Q: The target is an HTH araC/xylS-type domain-containing protein from Streptosporangiaceae.

Target sequence: MIDSFVESIWVARPGISDADARRLSATADALIAACPEAAQPRSLGRPSEVRGRAHRYVSTHLRDPELSVTGVARHLGISVRALHLAFASEPETIGNLIRRLRLERARDDLLIERSERGLVAVVSRRWGFSGPASFARAFRREFGCSPVQWRRSKAILDQ

Starting minibinder: MSERKEALLAEATDYAVGGNPERERKARALLDRLASGRYSDDDLDDLELLAYNFDTPNFEEPLERARASGRSREAAEELLRAILRR

Folding the sequences together gives this model.
Amino acid sequence: MIDSFVESIWVARPGISDADARRLSATADALIAACPEAAQPRSLGRPSEVRGRAHRYVSTHLRDPELSVTGVARHLGISVRALHLAFASEPETIGNLIRRLRLERARDDLLIERSERGLVAVVSRRWGFSGPASFARAFRREFGCSPVQWRRSKAILDQ
Amino acid sequence: MSERKEALLAEATDYAVGGNPERERKARALLDRLASGRYSDDDLDDLELLAYNFDTPNFEEPLERARASGRSREAAEELLRAILRR
């Protein structure tokens, strides 16, 4: 069901379009012949290839405050829905992936930031969080401690 | 809740997490709790994560108001409106 349903969605909606499925080669040729739009280079490809492209783009643009699911989909030449469907079988959505990767980078930055003044605000803004309170809640949920607790524990250990 | 609001919630759920029935069920249950006004702080954390999948602009201000107000019906309606506008 999921693979069959996802394959139906992968074929572009304004007609029969984008590449079908996980069965890539022989039967895709027959489907492409029946739907010229599906043969275009912007057709979806395998979900795993879409995910790989998305991950590379996200990783490269993680500091960009404008990074968004819509922007990723646009860069890949697919719809937002198609991008979400590529992540349907994964442990997390693409939105959650972006947030988690940002939290991991912020965690690393908390160890190297020299100034204590406005530490949480500076790091949270750097990685695209709207404010220190939302950043601190997300950080604690992801890592089990607050940003201040994390920095303090590592500073003590490194002395 | 109205038939139109029900349809909008179903569409939003399918848009953001479609293709995974478990995620769809969880997202829908979350949105239903929000609509009823019986949401928790954990529900707000989950909603913030869900909102990343919508690219919802200005979602964090309504979210912070909902946290500060507790379980305000007005705050819940504001959050739903922000999500459904996408």
């Amino acid at each position: 069901m999921i693979d069959s349903f996802v394959e139906s969605i992968w074929v572009a909606r304004p007609g029969i379009s984008d590449a079908d499925a996980r069965r890539l080669s022989a039967t895709a040729d027959a489907l492409i012949a029946a739907c010229p739009e599906a043969a275009q280079p912007r057709s979806l490809g395998r979900p795993s290839e879409v995910r790989g492209r998305a991950h590379r783009y996200v990783s490269t643009h993680l500091r960009d405050p404008e990074l968004s699911v819509t922007g990723v989909a646009r860069h890949l030449g697919i719809s937002v829905r198609a991008l979400h469907l590529a992540f349907a079988s994964e442990p997390e959505t693409i939105g959650n992936l972006i947030r988690r990767l940002r939290l991991e980078r912020a965690r690393d930055d908390l160890l190297i930031e020299r100034s204590e003044r406005g530490l949480v605000a500076v790091v949270s803004r750097r990685w695209g969080f709207s404010g220190p309170a939302s950043f601190a809640r997300a950080f604690r949920r992801e890592f089990g401690c607050s940003p201040v607790q994390w920095r303090r524990s590592k500073a003590i250990l490194d002395q | 809740m109205s038939e139109r609001k029900e349809a909008l919630l179903a569409e939003a759920t399918d848009y953001a997490v479609g293709g995974n029935p478990e995620r769809e069920r969880k997202a829908r249950a979350l949105l239903d709790r929000l609509a009823s006004g019986r949401y928790s702080d954990d529900d707000l954390d989950d909603l913030e994560l869900l909102a990343y999948n919508f690219d919802t602009p200005n979602f964090e201000e309504p979210l912070e108001r909902a946290r500060a107000s507790g379980r305000s019906r007005e705050a819940a309606e504001e959050l739903l409106r922000a999500i459904l506008r996408r």

A: All structures and binding effects here are computed with a model, not measured.

Q: The first mutant combines G19L, L49K, N53H and E60K. Binder G19 grazes target L85 and A88, L49 rests on target R99, N53 hydrogen-bonds with target H84, T93 and G95, and E60 lies against target S130. Is the set predicted to raise, lower or preserve binding?

A: Lower it, sharply, so the starting design remains the template. No reliable binding arrangement emerges. Lysine beside target R99 may be repelled, but the four substitutions cannot be separated.

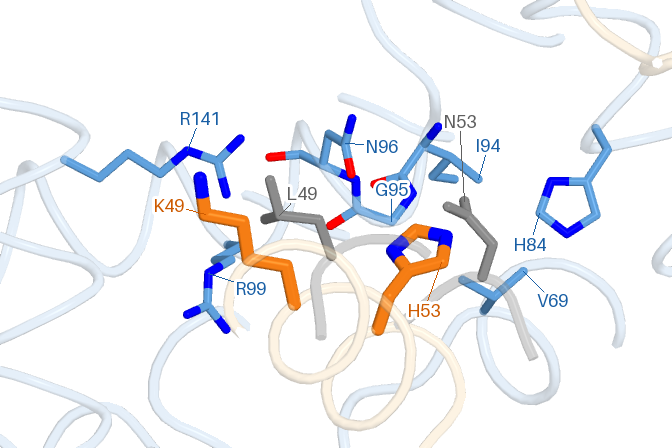
N53H and L49K on the template's pose, with old side chains gray, new ones orange, and target residues, including H84 and R99, blue. Dashes in these pictures mark polar contacts in a single prediction; the discussion ignores those that don't recur across predictions.

Q: Next come Y15H, V17Q, N53H and D55Y. Besides N53's bonds, binder Y15 touches target V80, V17 brushes target T93, and loop residue D55 hydrogen-bonds to target V69 and T70. Is predicted binding stronger or weaker?

A: Much weaker, and the binder cannot be placed with confidence. Rings at 53 and 55 may not fit where small polar groups meet the target's backbone, though the other substitutions could contribute.

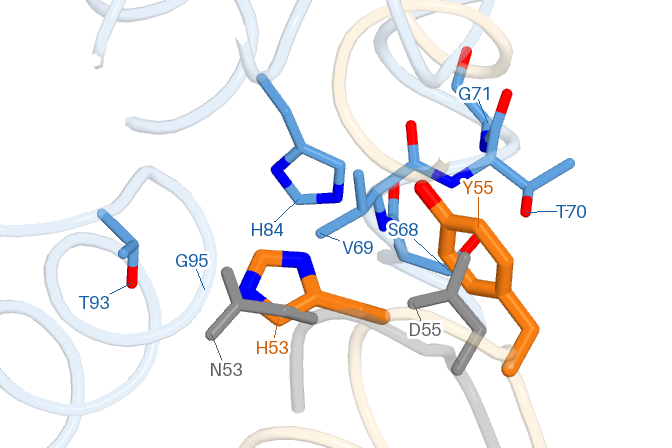
N53H and D55Y on the template's pose, near target V69, T70, H84 and T93.

Q: Take D14E, D46T, N53L and D55S. Along with the hydrogen bonds at 53 and 55, these involve salt bridges from binder D14 and D46 to target R81 and R141, respectively. Is this a predicted upgrade?

A: No, a large downgrade, again without a trustworthy pose. Leucine's side chain cannot hydrogen-bond, and threonine and serine lack aspartate's charge, so several polar anchors may fail together.

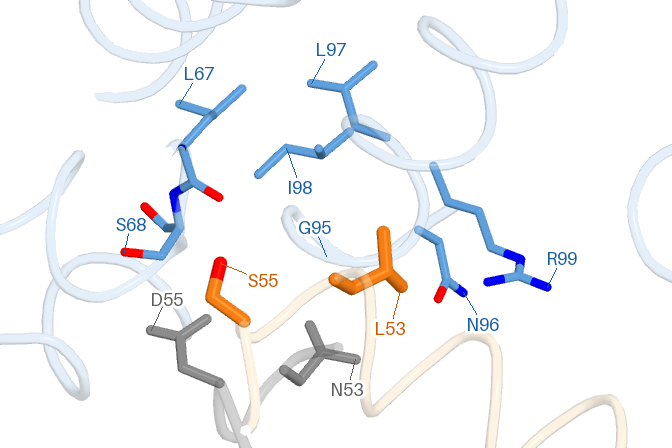
N53L and D55S on the template's pose, near target S68, G95 and R99.

Q: Binder L49, in helix 3, leans on target R99. Does L49E alone weaken or strengthen the modelled association?

A: It strengthens it, and this mutant becomes the template. E49 stays against target R99 and forms salt bridges with it and R141. The pose shifts, and binder E48 trades target R99 for R137. An acid probably suits this spot between arginines better than a hydrocarbon does.

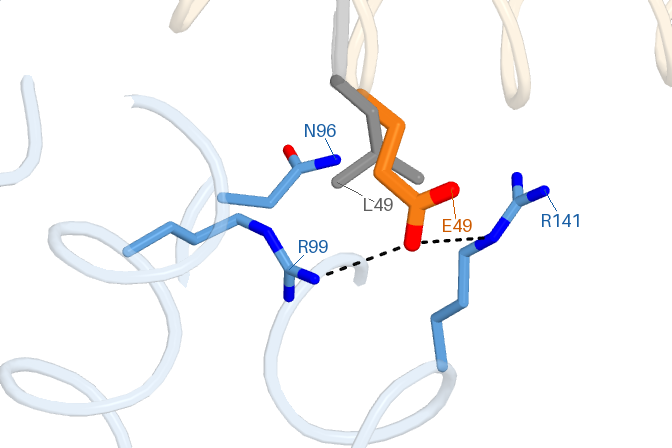
L49E in the new pose, with target N96, R99 and R141.

Q: R4A and V17F both fall in helix 1. Binder R4 has no lasting target contact, and V17 only skims target H84 and T93. Should the pair raise, lower or preserve binding?

A: Raise it, by prediction, and both are carried forward. F17 settles against target T93, and binder A16 against target H84, although Y15 loses hydrogen bonds. The larger ring plausibly fills space valine leaves empty, but R4A may share the credit.

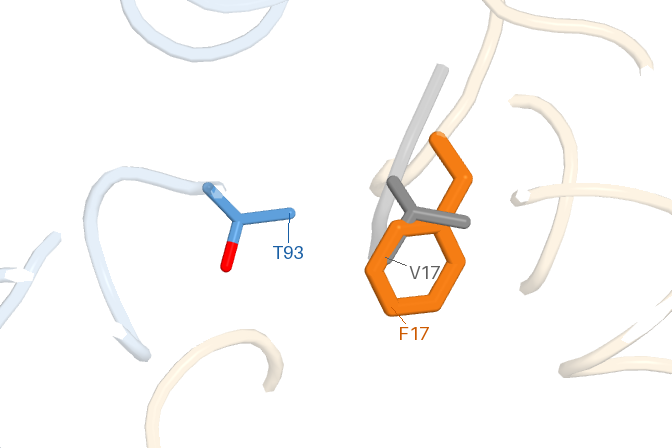
V17F in the new pose, beside target T93.

Q: Binder N58 sits in a loop with no regular partner on the target. Is N58G's expected binding stronger or weaker?

A: Neither; about equal, so the template stands. Glycine finds no partner either. The pose moves and binder D45 gains a salt bridge to target R141, apparently with little net benefit.

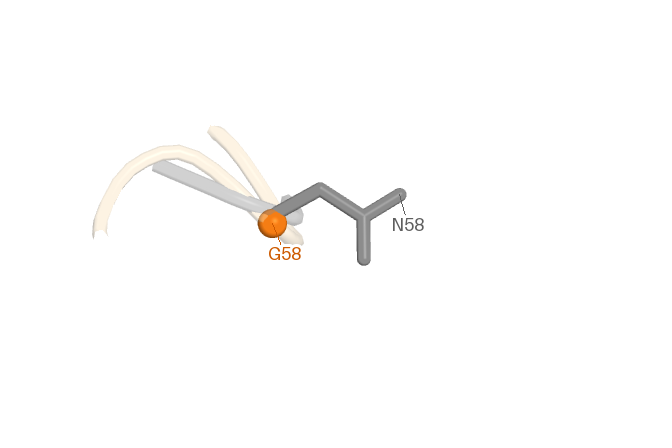
N58G in the new pose, with no target residue close enough to draw.

Q: The binder's own R81, in helix 5, makes no sustained contact with the target. Is R81Q an upgrade in predicted binding?

A: No, a sideways move, and it is not kept. Q81 is equally uninvolved, which probably explains the tolerance. Elsewhere, binder R23 loses its hydrogen bond to target A88.

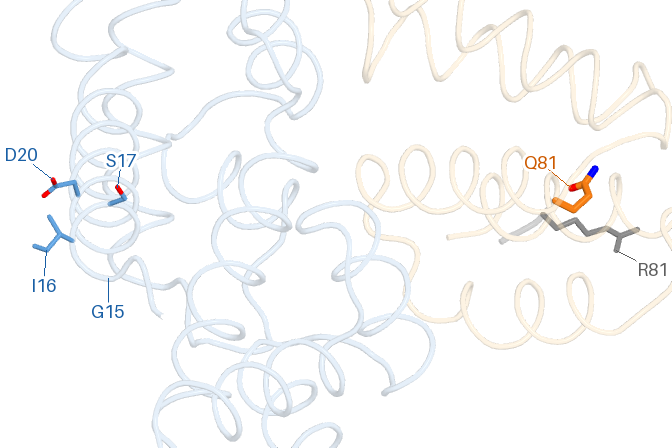
Binder R81Q, with target G15, I16, S17 and D20.

Q: Binder D46, in helix 3, pairs its charge with target R141. Does D46S weaken or strengthen the computed association?

A: It weakens it. S46 hydrogen-bonds to target R141, but the pose shifts and binder E49 no longer nestles against target R99. A neutral hydroxyl seems an incomplete replacement for the salt bridge.

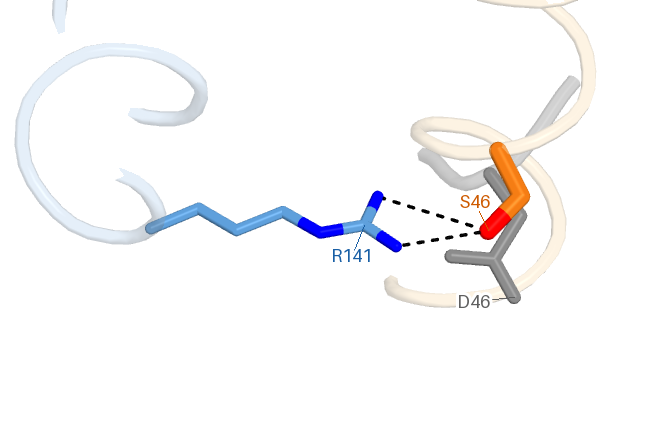
D46S beside target R141.

Q: Now E24Q, R38D, A66V and R67N. Of these binder residues, only R67 in helix 4 consistently meets the target, lying against the similarly charged R137. Does predicted binding rise, fall or hold?

A: It rises, and all four enter the template. None of the new residues keeps a target contact; the pose shifts and binder A16 loses its backbone bond to target H84. Separating like charges can help in general, but nothing isolates R67N, and the contacts leave this gain unexplained.

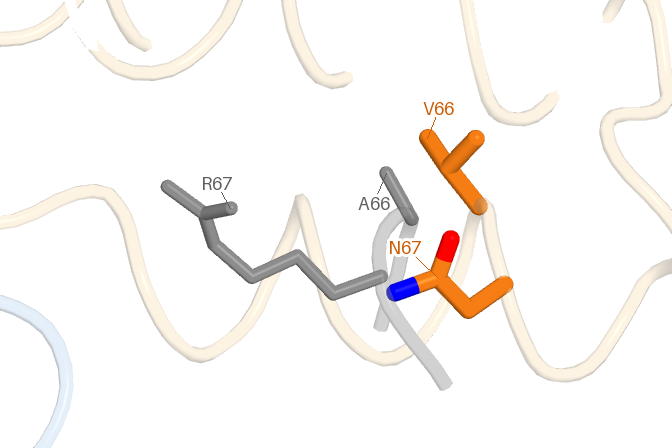
R67N and A66V in the new pose, with no target residue close enough to draw.

Q: Consider N53W, N58F and E60K. Binder N53 still bonds to target H84, T93 and G95, N58 now rests on target S130, and E60 grazes target S130 and G131. Stronger or weaker in the prediction?

A: Far weaker, with no dependable placement of the binder. Tryptophan may be too bulky for the asparagine's site, though the other substitutions remain suspects.

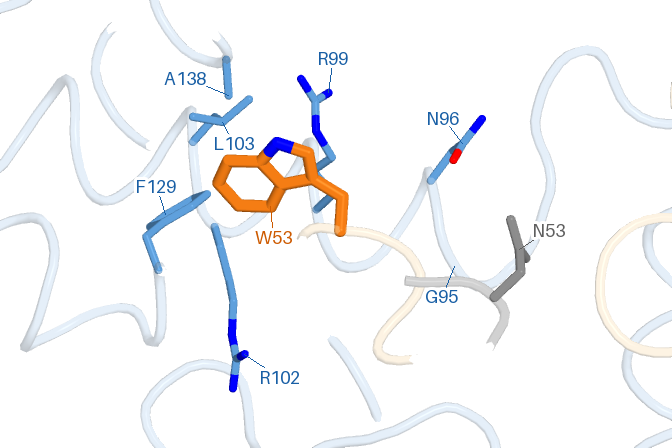
N53W on the template's pose, near target G95, N96 and R99.

Q: What about E49G, Y52F, N53D and D55E? Binder E49 bridges target R99 and R141, Y52 lies against target G95, I98 and R99, and N53 and D55 supply their hydrogen bonds. Is an upgrade expected?

A: No, a steep downgrade. G49 has no salt bridges, F52 leaves target R99, and E55 loses the bond to target V69, while D53 keeps most of asparagine's contacts. Removing the acid at 49 is a likely contributor, given its earlier benefit alone.

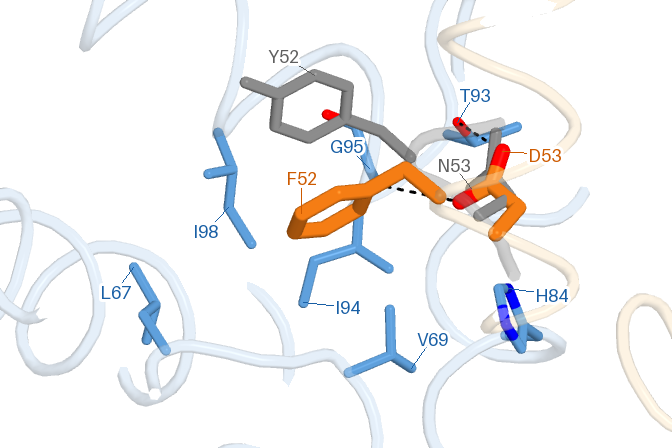
N53D and Y52F, near target V69, H84, T93 and I98.

Q: Y52D and N53D replace just that tyrosine against target G95, I98 and R99 and its hydrogen-bonding neighbor. Does the pair weaken or strengthen the modelled association?

A: It weakens it. D52 gains a salt bridge to target R99 but loses touch with I98, and D53 preserves the old contacts. Binder D55 also lets go of target S68 and V69. The added charge may not repay the lost packing.

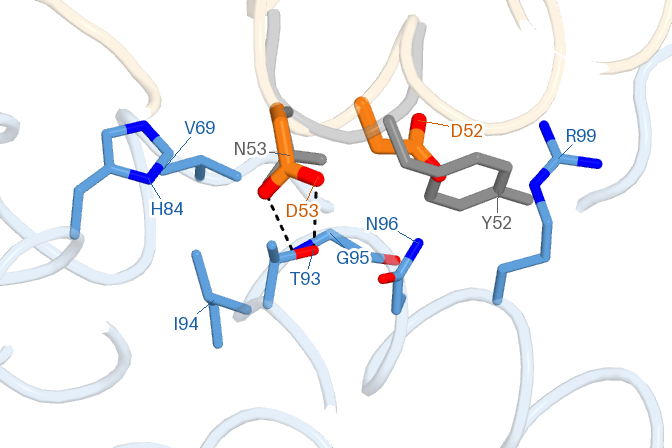
N53D and Y52D, near target H84, T93, G95 and R99.

Q: Next are D14E, R23A and P57I. Binder D14 pairs with target R81, R23 in helix 2 hydrogen-bonds to the backbone of target F87 and E90, and P57 brushes target G128 and S130. Do they raise, lower or preserve predicted binding?

A: Lower it greatly, leaving the pose uncertain. Alanine cannot reproduce arginine's bonds, a longer acid may misalign at 14, and replacing proline may loosen the loop. Any of these could matter.

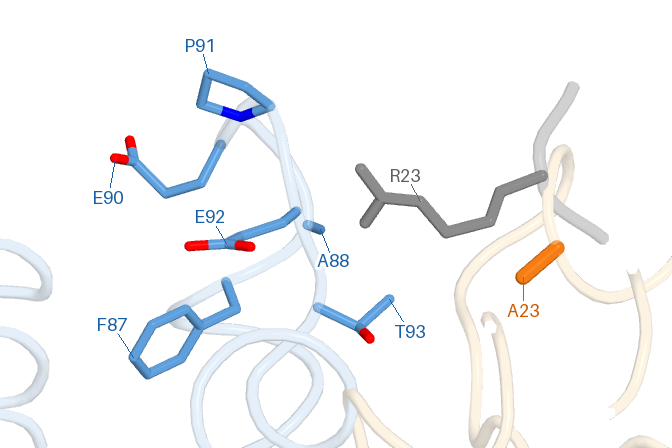
R23A on the template's pose, near target F87, A88, E90 and T93.

Q: Binder D14, in helix 1, holds target R81 through both its charge and its backbone. With D14S alone, is computed binding stronger or weaker?

A: Much weaker. S14 retains the backbone hydrogen bond but loses the salt bridge, and gains elsewhere, including binder D45 pairing with target R141, do not compensate. The negative charge appears to be what counts here.

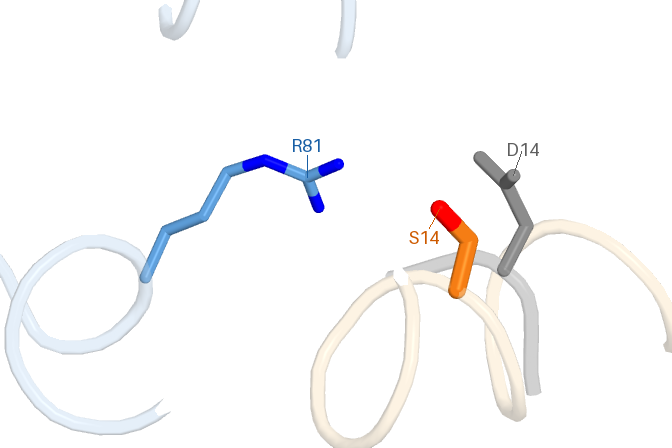
D14S in the new pose, beside target R81.

Q: Take D46N, Y52M, F59Y and E60R. Binder D46 bridges to target R141, Y52 touches target G95, I98 and R99, and F59 and E60 skim target S130. Is this a predicted upgrade?

A: No, a downgrade. In a shifted pose, N46 only hydrogen-bonds to target R141 and M52 keeps only target I98. Y59 stays marginal, while R60 reaches target G128 and S130. Losing the charge at 46 probably contributes, as with D46S.

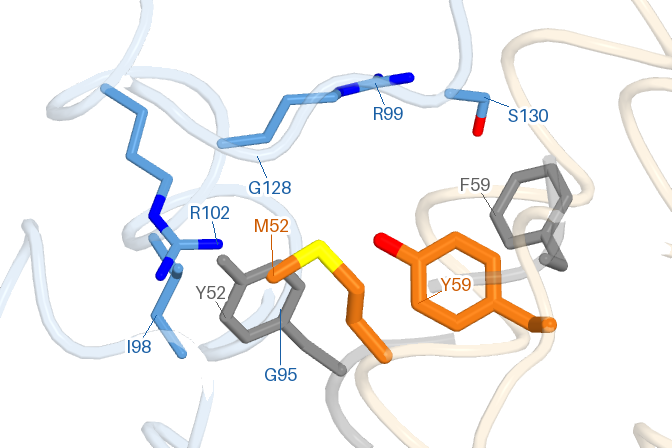
Y52M and F59Y in the new pose, near target I98, R99 and S130.

Q: K5L, N67R and R73P change binder residues with no stable target contacts, in helices 1, 4 and 5. Does this mutant weaken or strengthen the predicted association?

A: It strengthens it and becomes the template. R67 again lies against target R137, so that like-charge pairing seems tolerable. Binder Y15 gains target H84, E48 bonds to target S134, and Y52 exchanges target G95 and I98 for F129. L5 and P73 stay off the interface and might act through the fold; no single substitution can be credited.

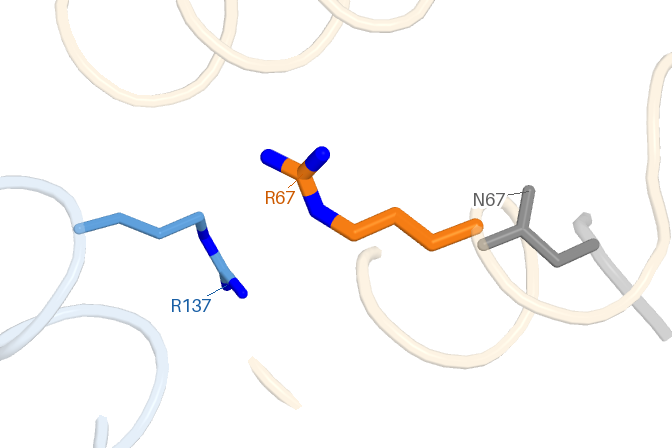
N67R in the new pose, beside target R137.

Q: Now D46G, E48Q and E60L. Binder D46 and E48 form salt bridges with target R141 and R137, respectively, and E60 now hydrogen-bonds to the backbone of target G131, A133 and S134. Is binding expected to rise, fall or hold?

A: Fall, by a wide margin. G46 and Q48 hardly reach the target, and L60 merely rests on target S130. Stripping acids from this arginine-rich face, with their salt bridges and hydrogen bonds, is the likely cause.

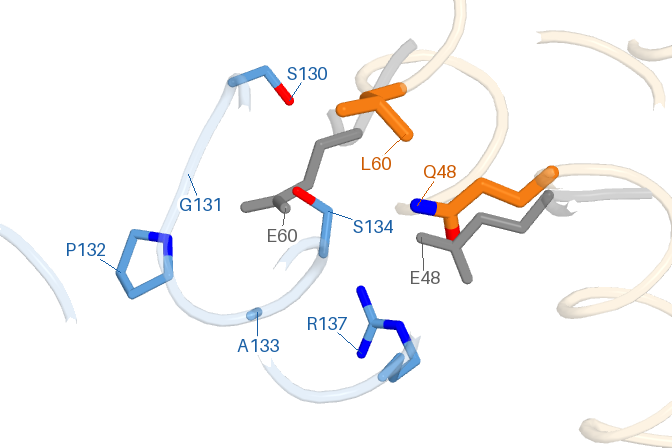
E60L and E48Q, near target S130, G131, S134 and R137.

Q: Which design comes out best overall?

A: The template carrying R4A, K5L, V17F, E24Q, R38D, L49E, A66V and R73P, with position 67 back to arginine. Its predicted binding is far better than the starting design's, and its interface is modelled with confidence.

Final sequence: MSEALEALLAEATDYAFGGNPERQRKARALLDRLASGDYSDDDLDDLEELAYNFDTPNFEEPLERVRASGRSPEAAEELLRAILRR

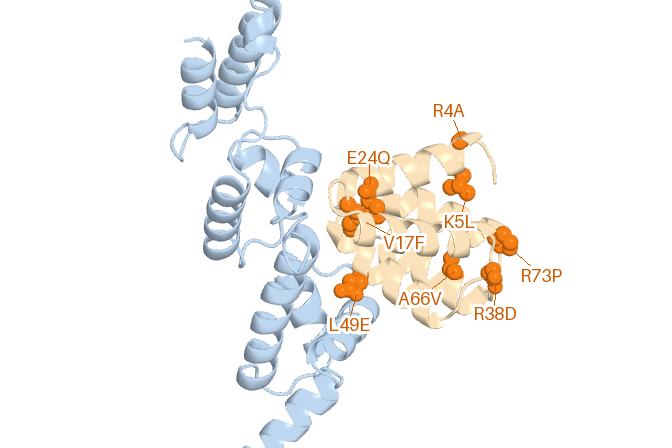
The final complex, with the target pale blue, the binder pale orange, and side chains that differ from the start as orange spheres.

Q: What does this target want from a binder?

A: The predictions favor acids facing its arginines: binder D14 at target R81, D46 at target R141, and E49 between target R99 and R141. Single substitutions support each. Binder E48 and E64 also pair with target R137, though neither is tested alone.

With less certainty, since these change only in groups, they favor aromatic side chains at binder 15, 17 and 52, against target V80, T93 and R99, respectively. They also favor keeping the hydrogen bonders: R23 for the backbone around target A88, a compact N53 for target H84 and T93, D55 for target V69 and T70, and E60 for the backbone around target G131.

They argue against neutralizing the interface acids, or putting bulky or hydrophobic residues at 53, where every such mutant loses a reliable pose. A new salt bridge alone does not guarantee a predicted gain, so the packing around it is worth preserving too.